Researcher: The surface this nanobody covers combines a largely hydrophobic helical patch with neighbouring loops, including a polar stretch near the N-terminus. The target is a beta-lactamase hydrolase-like protein phosphatase-like domain-containing protein from Cyanophyceae, possibly just one domain of it.

Target sequence: METIQKINDELAIAGQISAAELSLIAEQGYKSILNLRAPDEEGFNDLEQISAWDLGLKYLNIPMHQINPQIALFVLQQIAELPKPMLIHCDCASRSVAMALIYIATRQGISLEDAFAQAKKLGVA

Starting binder: EVQLLESGGGEVQPGGSLRLSCAASGFTSGIQFRSWYRQAPGKQREWVSTILTPSIIEYAESVKGRFTISRDNAKNTLYLQMSSLRAEDTAVYYCATLYIDIPGDRVRLYQYWGQGTLVTVKP

Structure prediction before any mutation:
């Protein structure tokens, strides 16, 4: 079960996480979770937020059915502000991969447009 | 079958340099985020560096400015150029690849690991 993947010292990405994985994330010293799934997605876990809070994790859900520039700007701000290390997750990891890549690129001074273009060329946005 | 094979480890004096290589085979089309990790004796494996695209590269703070990750797509080979080596850099270094497979509209993540190569920085 290798669903959760570390990109650097600050960020990990995943698709949908299980209750066991949530406990492991807390034990591994993660501080926050950003869930990009919309509540109307099939398989959205209504209990995840409460479970994360019970484990002492900061938890934020920003519904985003697909990557778009306006929502992505808000997501990037939240990634920057949430305590680290953090996990970004969605259903199959595509949105999580895209947002992590865009965040890292823009922090390095790559334009938002170029970062989106790279994500689209890779097929994750 | 995907295989990752590291080489280039060895013994070096403090302040010295080594270049690690990771030859990859068996990959098909797909996205590859390629990384180096290391594990010192008695410690947990720690992240060293990741290259996501040729222009999007990250380093652990402990190695920033001393290590350089790169890749040669024609040779399917990942490199880690290490300089200004210190005793704390002694570890088994592992090549890793996060393979992102997109068959249709579903994304799958696969993590592949090499067997490791030992780097020893002598006192």
């Amino acid at each position: 079960m290798e669903t959760i993947q570390k990109i650097n010292d600050e960020l990990a990405i995943a698709g949908q996480i299980s209750a066991a994985e949530l406990s492991l994330i807390a034990e591994q010293g993660y501080k926050s979770i950003l869930n990009l799934r919309a509540p109307d997605e099939e398989g959205f876990n209504d209990l995840e937020q409460i479970s994360a809070w019970d484990l002492g994790l900061k938890y934020l859900n920003i519904p985003m059915h697909q990557i778009n520039p306006q929502i992505a700007l808000f997501v990037l701000q939240q990634i920057a502000e949430l305590p680290k290390p953090m996990l970004i997750h969605c259903d199959c990891a595509s949105r999580s991969v895209a947002m992590a890549l865009i965040y890292i690129a823009t922090r390095q001074g790559i334009s938002l447009e170029d970062a989106f273009a790279q994500a689209k060329k890779l097929g994750v946005a | 079958e995907v295989q990752l094979l590291e080489s280039g480890g060895g013994e070096v004096q403090p302040g010295g340099s080594l270049r690690l290589s990771c030859a990859a085979s068996g990959f098909t089309s797909g996205i590859q985020f390629r990384s180096w990790y290391r594990q010192a004796p008695g410690k947990q494996r720690e992240w060293v560096s990741t290259i996501l695209t040729p222009s999007i590269i990250e380093y652990a703070e402990s190695v920033k400015g001393r290590f350089t990750i790169s890749r040669d797509n024609a040779k399917n080979t990942l490199y880690l150029q290490m300089s200004s080596l210190r005793a704390e850099d002694t570890a088994v270094y592992y090549c890793a690849t996060l393979y992102i497979d997109i068959p249709g509209d579903r994304v799958r993540l696969y993590q592949y690991w090499g067997q490791g190569t030992l780097v020893t920085v002598k006192p």

Numbering is sequential along each chain, with no antibody scheme. How do they meet?

Modeller: All structures and binding effects here are computed and would need confirming by experiment. The binder's CDR2 lies against target Leu101, Ile104 and Ala105 and hydrogen-bonds to Ile7, Asn8, Gln108 and Gln118. CDR1 also meets the helical patch, while CDR3 reaches target Gln5 and the region around Cys92.

Researcher: Does p.Ile56Leu bind more poorly than the starting design, as my colleague thinks?

Modeller: Yes, it is predicted to. Binder Ile56, in CDR2, rests against target Leu101, Ile104 and Ala105, whereas the leucine variant has no reliable placement. Both residues are hydrophobic, so shape probably matters.

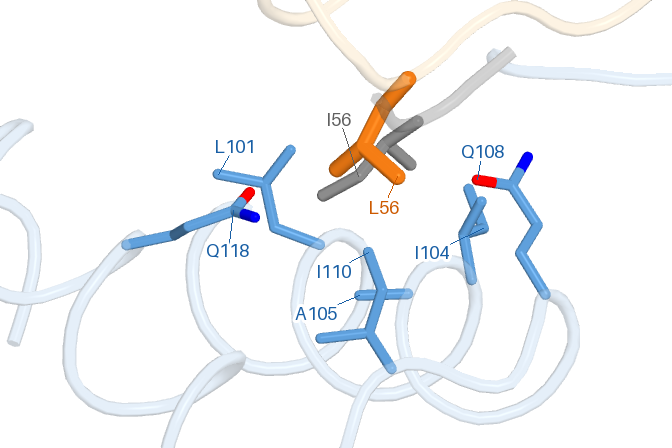
Replacement p.Ile56Leu, with the old side chain gray, the new one orange, and target residues including Leu101, Ile104 and Ala105 blue. The close-ups each come from a single predicted structure, whose polar contacts are dashed; a bond that most other predictions lack is treated as absent in the text.

Researcher: Does p.Glu58Asn make the binder stick better?

Modeller: No, predicted binding worsens. This CDR2 glutamate hydrogen-bonds to target Asn8, touches Ile104 and forms a salt bridge with Arg107. Shorter, neutral asparagine may not sustain that arrangement, though its own contacts are uncertain.

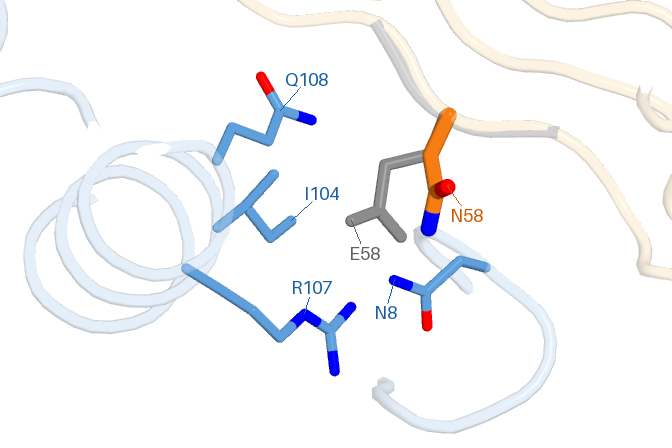
Replacement p.Glu58Asn, overlaid on the earlier design's pose, with target Asn8, Ile104 and Arg107.

Researcher: Does p.Thr53Ser + p.Arg106Ser + p.Gln111Asp reduce affinity?

Modeller: Yes, computed affinity falls. Beforehand, CDR2's Thr53 hydrogen-bonds to target Gln118, while in CDR3, Arg106 grazes target Cys92 and Gln111 leans on target Gln5. The variant docks unconvincingly, and this result alone cannot separate the replacements.

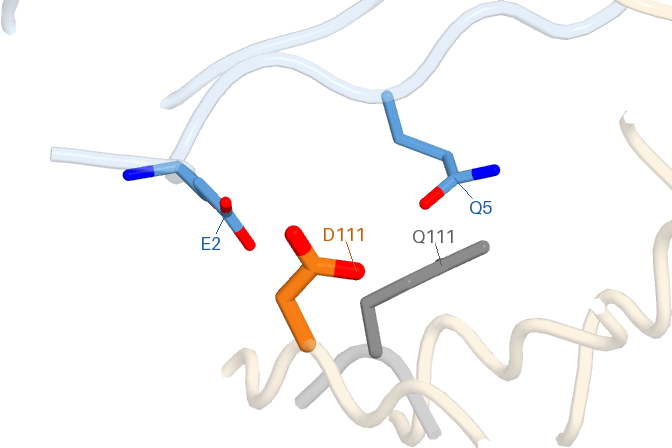
Replacement p.Gln111Asp with target Glu2 and Gln5.

Researcher: With p.Thr53Ser alone, would the binder lose grip?

Modeller: Yes, its modelled grip loosens, with no clear bound arrangement. Serine retains a hydroxyl that could bond to target Gln118, so threonine's methyl group may supply packing or orient that hydroxyl.

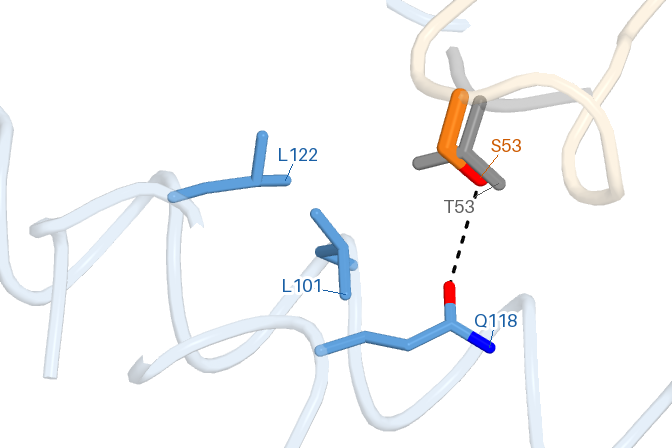
Replacement p.Thr53Ser with target Leu101, Gln118 and Leu122.

Researcher: How should p.Gln111Arg rank against the running best, still the starting design?

Modeller: Above it in predicted binding, so it is carried forward. Where glutamine only rests against target Gln5, arginine hydrogen-bonds to Gln5 and the Lys6 backbone. Its reach and hydrogen-bond donors seem to suit this loop, although binder Ile102 eases away from target Gly123.

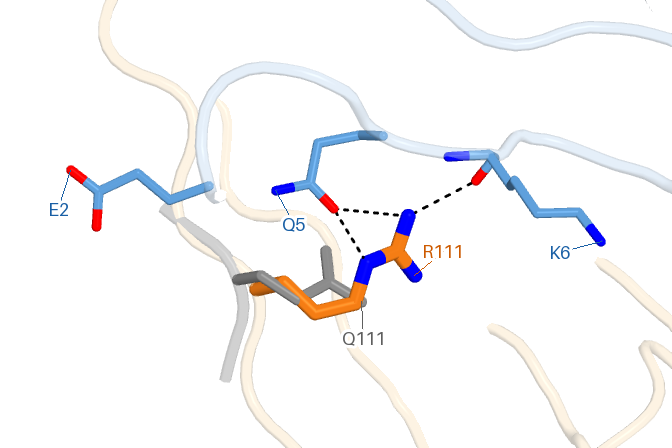
Replacement p.Gln111Arg with target Glu2, Gln5 and Lys6.

Researcher: Is it true that p.Glu58Leu binds more poorly than the running best?

Modeller: Yes, according to the prediction, which leaves its placement unresolved. Binder Glu58 now lacks the salt bridge but still meets target Asn8 and Ile104. Leucine's side chain cannot hydrogen-bond and asparagine's is short, suggesting that both polarity and reach count.

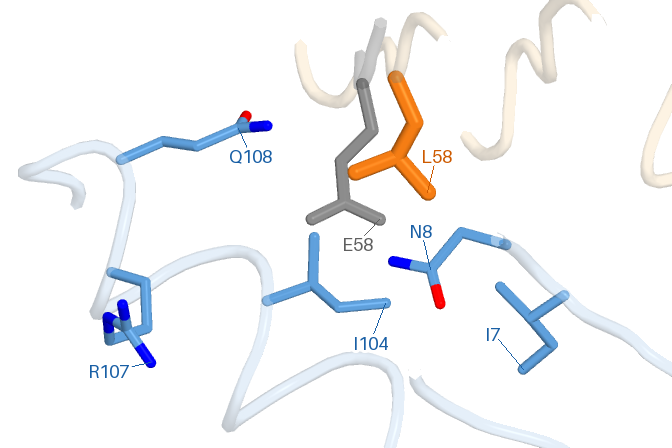
Replacement p.Glu58Leu with target Asn8, Ile104 and Arg107.

Researcher: Does p.Ile57Gln + p.Ile102Val + p.Arg111Trp improve binding?

Modeller: No, predicted binding is far worse, and no dependable complex emerges. In the running best, the backbone of CDR2's Ile57 bonds to target Gln108, and CDR3's Ile102 skims target Leu122, Gly123 and Val124. Losing binder Arg111's hydrogen bonds is a plausible cost, but that replacement is not isolated.

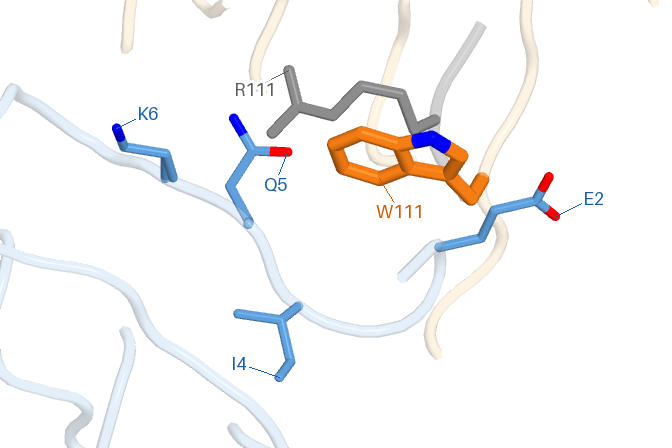
Replacement p.Arg111Trp with target Gln5 and Lys6.

Researcher: Does p.Leu52His + p.Asp105Ser + p.Arg111Asp lower affinity?

Modeller: Yes, computed affinity drops sharply, leaving the new contacts unknown. CDR2's Leu52 lies against target Leu101 and Ile104, and CDR3's Asp105 brushes target Cys92. Adding polarity at that hydrophobic patch could hurt, as could removing binder Arg111's donors.

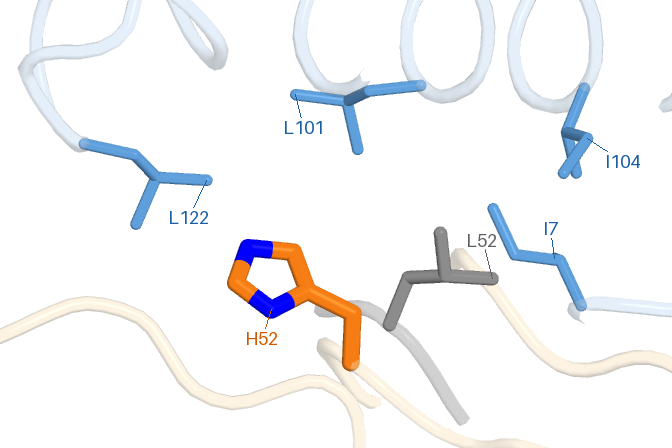
Replacement p.Leu52His with target Ile7, Leu101 and Ile104.

Researcher: Would p.Thr53Ser loosen the grip now that the binder carries Arg111?

Modeller: Yes, the expected grip is much looser. Binder Thr53 still bonds to target Gln118, and serine again gives no trustworthy placement, reinforcing the idea that a hydroxyl alone is insufficient.

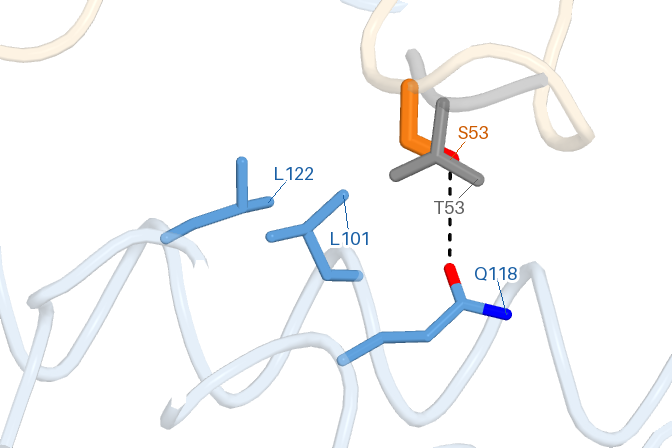
Replacement p.Thr53Ser with target Leu101, Gln118 and Leu122.

Researcher: Where does p.Ile56His rank against the running best?

Modeller: Far below it in predicted binding, with its docking uncertain. Binder Ile56 sits among target Leu101, Ile104, Ala105 and Gln118. A flat, polar ring probably fits badly in this mostly hydrophobic spot.

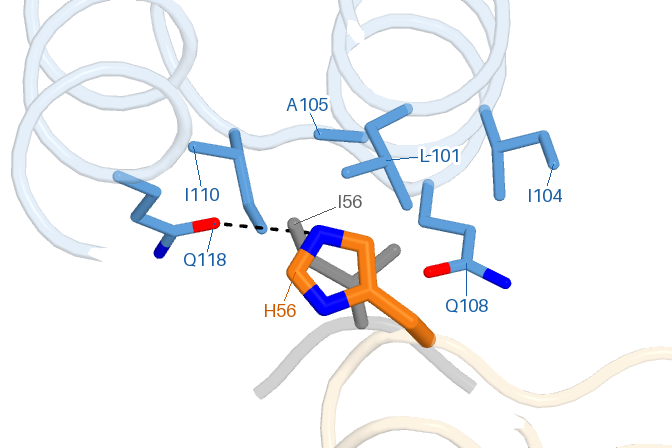
Replacement p.Ile56His with target Leu101, Ile104, Ala105 and Gln118.

Researcher: My colleague thinks p.Leu98Tyr binds more poorly. Is that so?

Modeller: Yes, much more poorly in the prediction. CDR3's Leu98 nestles against target Gln5. Tyrosine may be too bulky there, but without a credible bound structure that remains an inference.

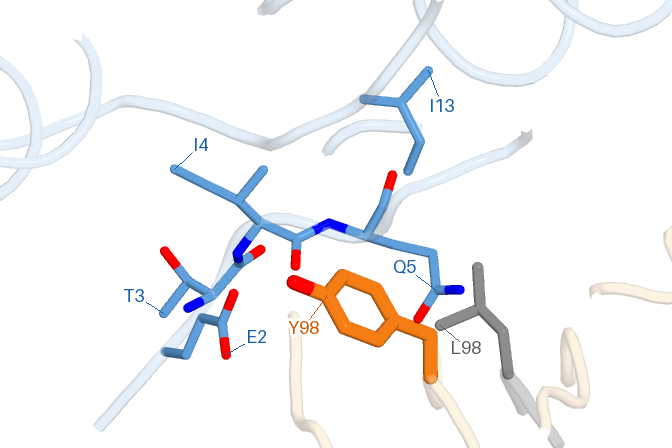
Replacement p.Leu98Tyr with target Ile4, Gln5 and Ile13.

Researcher: Does p.Leu52Tyr make the binder stick better?

Modeller: Yes, predicted binding improves, and it joins p.Gln111Arg in the running best. Tyrosine keeps leucine's contacts with target Leu101 and Ile104, touches Ile7 and hydrogen-bonds to its backbone. A ring tipped with a hydroxyl seems suited to this border between helix and loop. Meanwhile, binder Phe33 trades target Leu101 for Ile7, and binder Ile56 loses its packing against target Ile104.

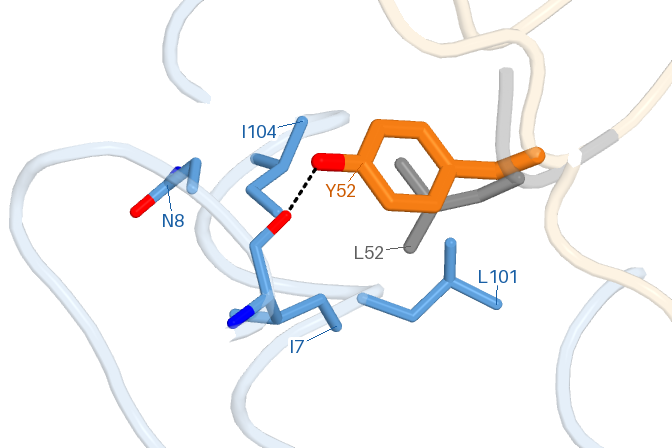
Replacement p.Leu52Tyr with target Ile7, Leu101 and Ile104.

Researcher: Does p.Arg108Met reduce affinity?

Modeller: No, computed affinity is about level, and the replacement is not kept. CDR3's Arg108 touches target Met1, whereas methionine finds no lasting partner, so that contact appears dispensable.

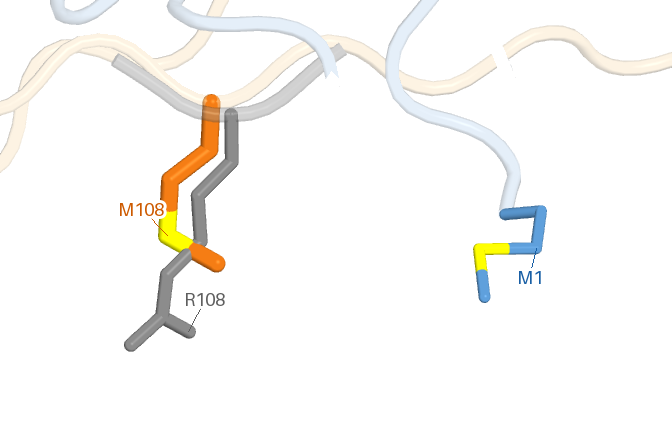
Replacement p.Arg108Met with target Met1.

Researcher: Would p.Arg34Met + p.Tyr99Asp + p.Arg108Tyr cost the binder grip?

Modeller: No, its modelled grip tightens, and all three are carried forward. Binder positions 34, in CDR1, and 99, in CDR3, have no persistent target contact before or after. Position 108 gives up target Met1, and binder Ile100 loses its packing against target Val97. The contacts do not explain the gain, and no single replacement can be credited.

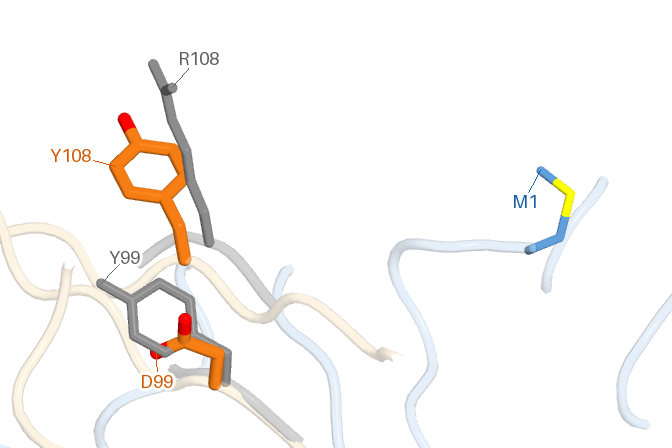
Replacements p.Tyr99Asp + p.Arg108Tyr with target Met1.

Researcher: How should p.Asp105Gly rank against the running best?

Modeller: Above it in predicted binding, so it is kept. Aspartate only grazes target Cys92, and glycine makes no stable contact, but neighbouring binder Arg106 now settles against that cysteine. Glycine's flexibility, or removal of the charge, may let CDR3 sit better.

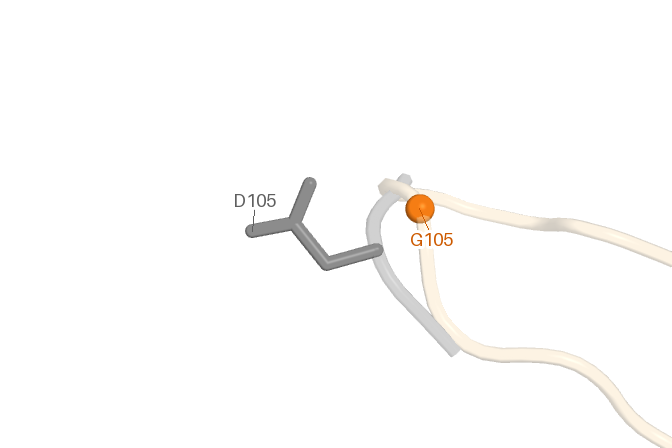
Replacement p.Asp105Gly, with no target residue near enough to draw.

Researcher: Is it true that p.Ile100Thr binds more poorly?

Modeller: Yes, predicted binding is far weaker. CDR3's Ile100 only lightly touches target Val97 and Val124. Threonine holds neither, and binder Val107 loses its packing against target Cys92. Isoleucine may therefore support the loop's shape.

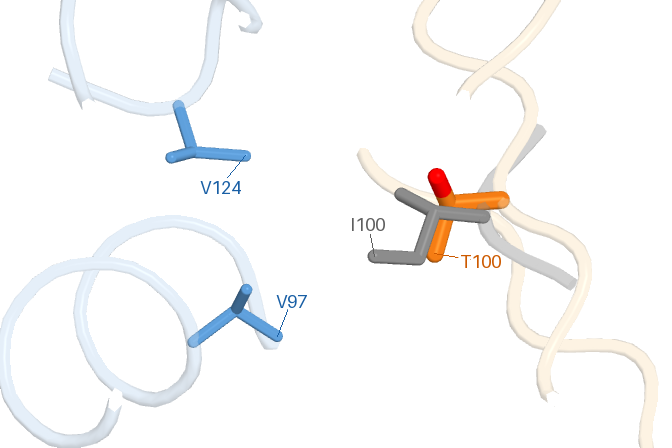
Replacement p.Ile100Thr with target Val97 and Val124.

Researcher: Does p.Arg111Lys help the binder stick?

Modeller: No, computed binding is much worse. Lysine keeps the hydrogen bond to the target's Lys6 backbone but loses the one to Gln5. Binder Arg106 and Val107 also slip from target Cys92, and binder Leu109 from target Val97, although binder Tyr108 gains target Met1. Arginine's branched tip apparently offers something that charge alone cannot.

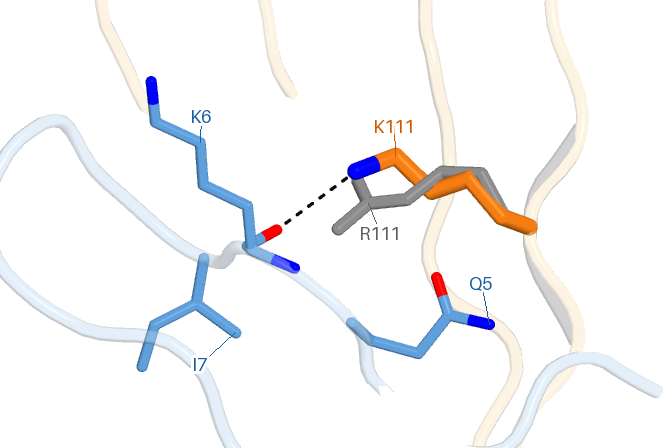
Replacement p.Arg111Lys with target Gln5, Lys6 and Ile7.

Researcher: Which design is best overall?

Modeller: The one carrying p.Arg34Met + p.Leu52Tyr + p.Tyr99Asp + p.Asp105Gly + p.Arg108Tyr + p.Gln111Arg. It is predicted to bind far better than the start, with a confidently modelled interface.

Final binder: EVQLLESGGGEVQPGGSLRLSCAASGFTSGIQFMSWYRQAPGKQREWVSTIYTPSIIEYAESVKGRFTISRDNAKNTLYLQMSSLRAEDTAVYYCATLDIDIPGGRVYLYRYWGQGTLVTVKP

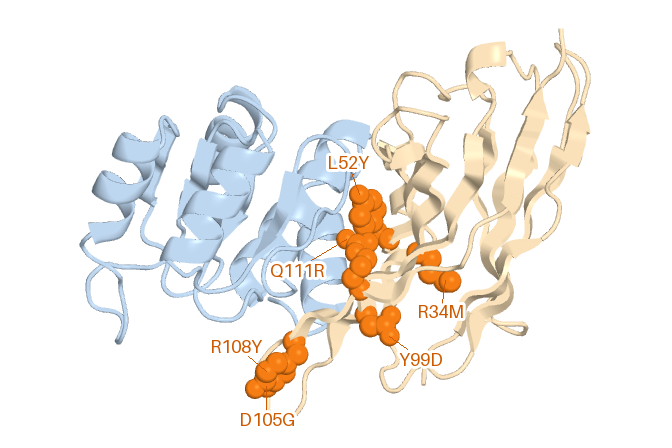
The whole final complex, with the target pale blue, the binder pale orange and side chains that differ from the start as orange spheres.

Researcher: What does this target want from a binder?

Modeller: The predictions favor closely fitted hydrophobic side chains bordered by hydrogen bonds. In CDR2, that means Ile56 against target Leu101 and Ala105, Tyr52 linking the helical patch to the target's Ile7 backbone, Thr53 bonding to target Gln118, and Glu58 reaching target Asn8.

In CDR3, they favor Arg111 bonding to target Gln5 and the Lys6 backbone, with leucine at binder position 98, isoleucine at 100 and glycine at 105. Binder Arg106 pairs with target Asp91, and binder Val107 and Leu109 cover the surface around target Cys92 and Val97, though no variant isolates their contributions. Binder position 108 appears tolerant.

The predictions argue against histidine at binder position 56, asparagine or leucine at 58, tyrosine at 98 and threonine at 100. Even conservative swaps are disfavored where shape seems to matter: serine at 53, leucine at 56 and lysine at 111.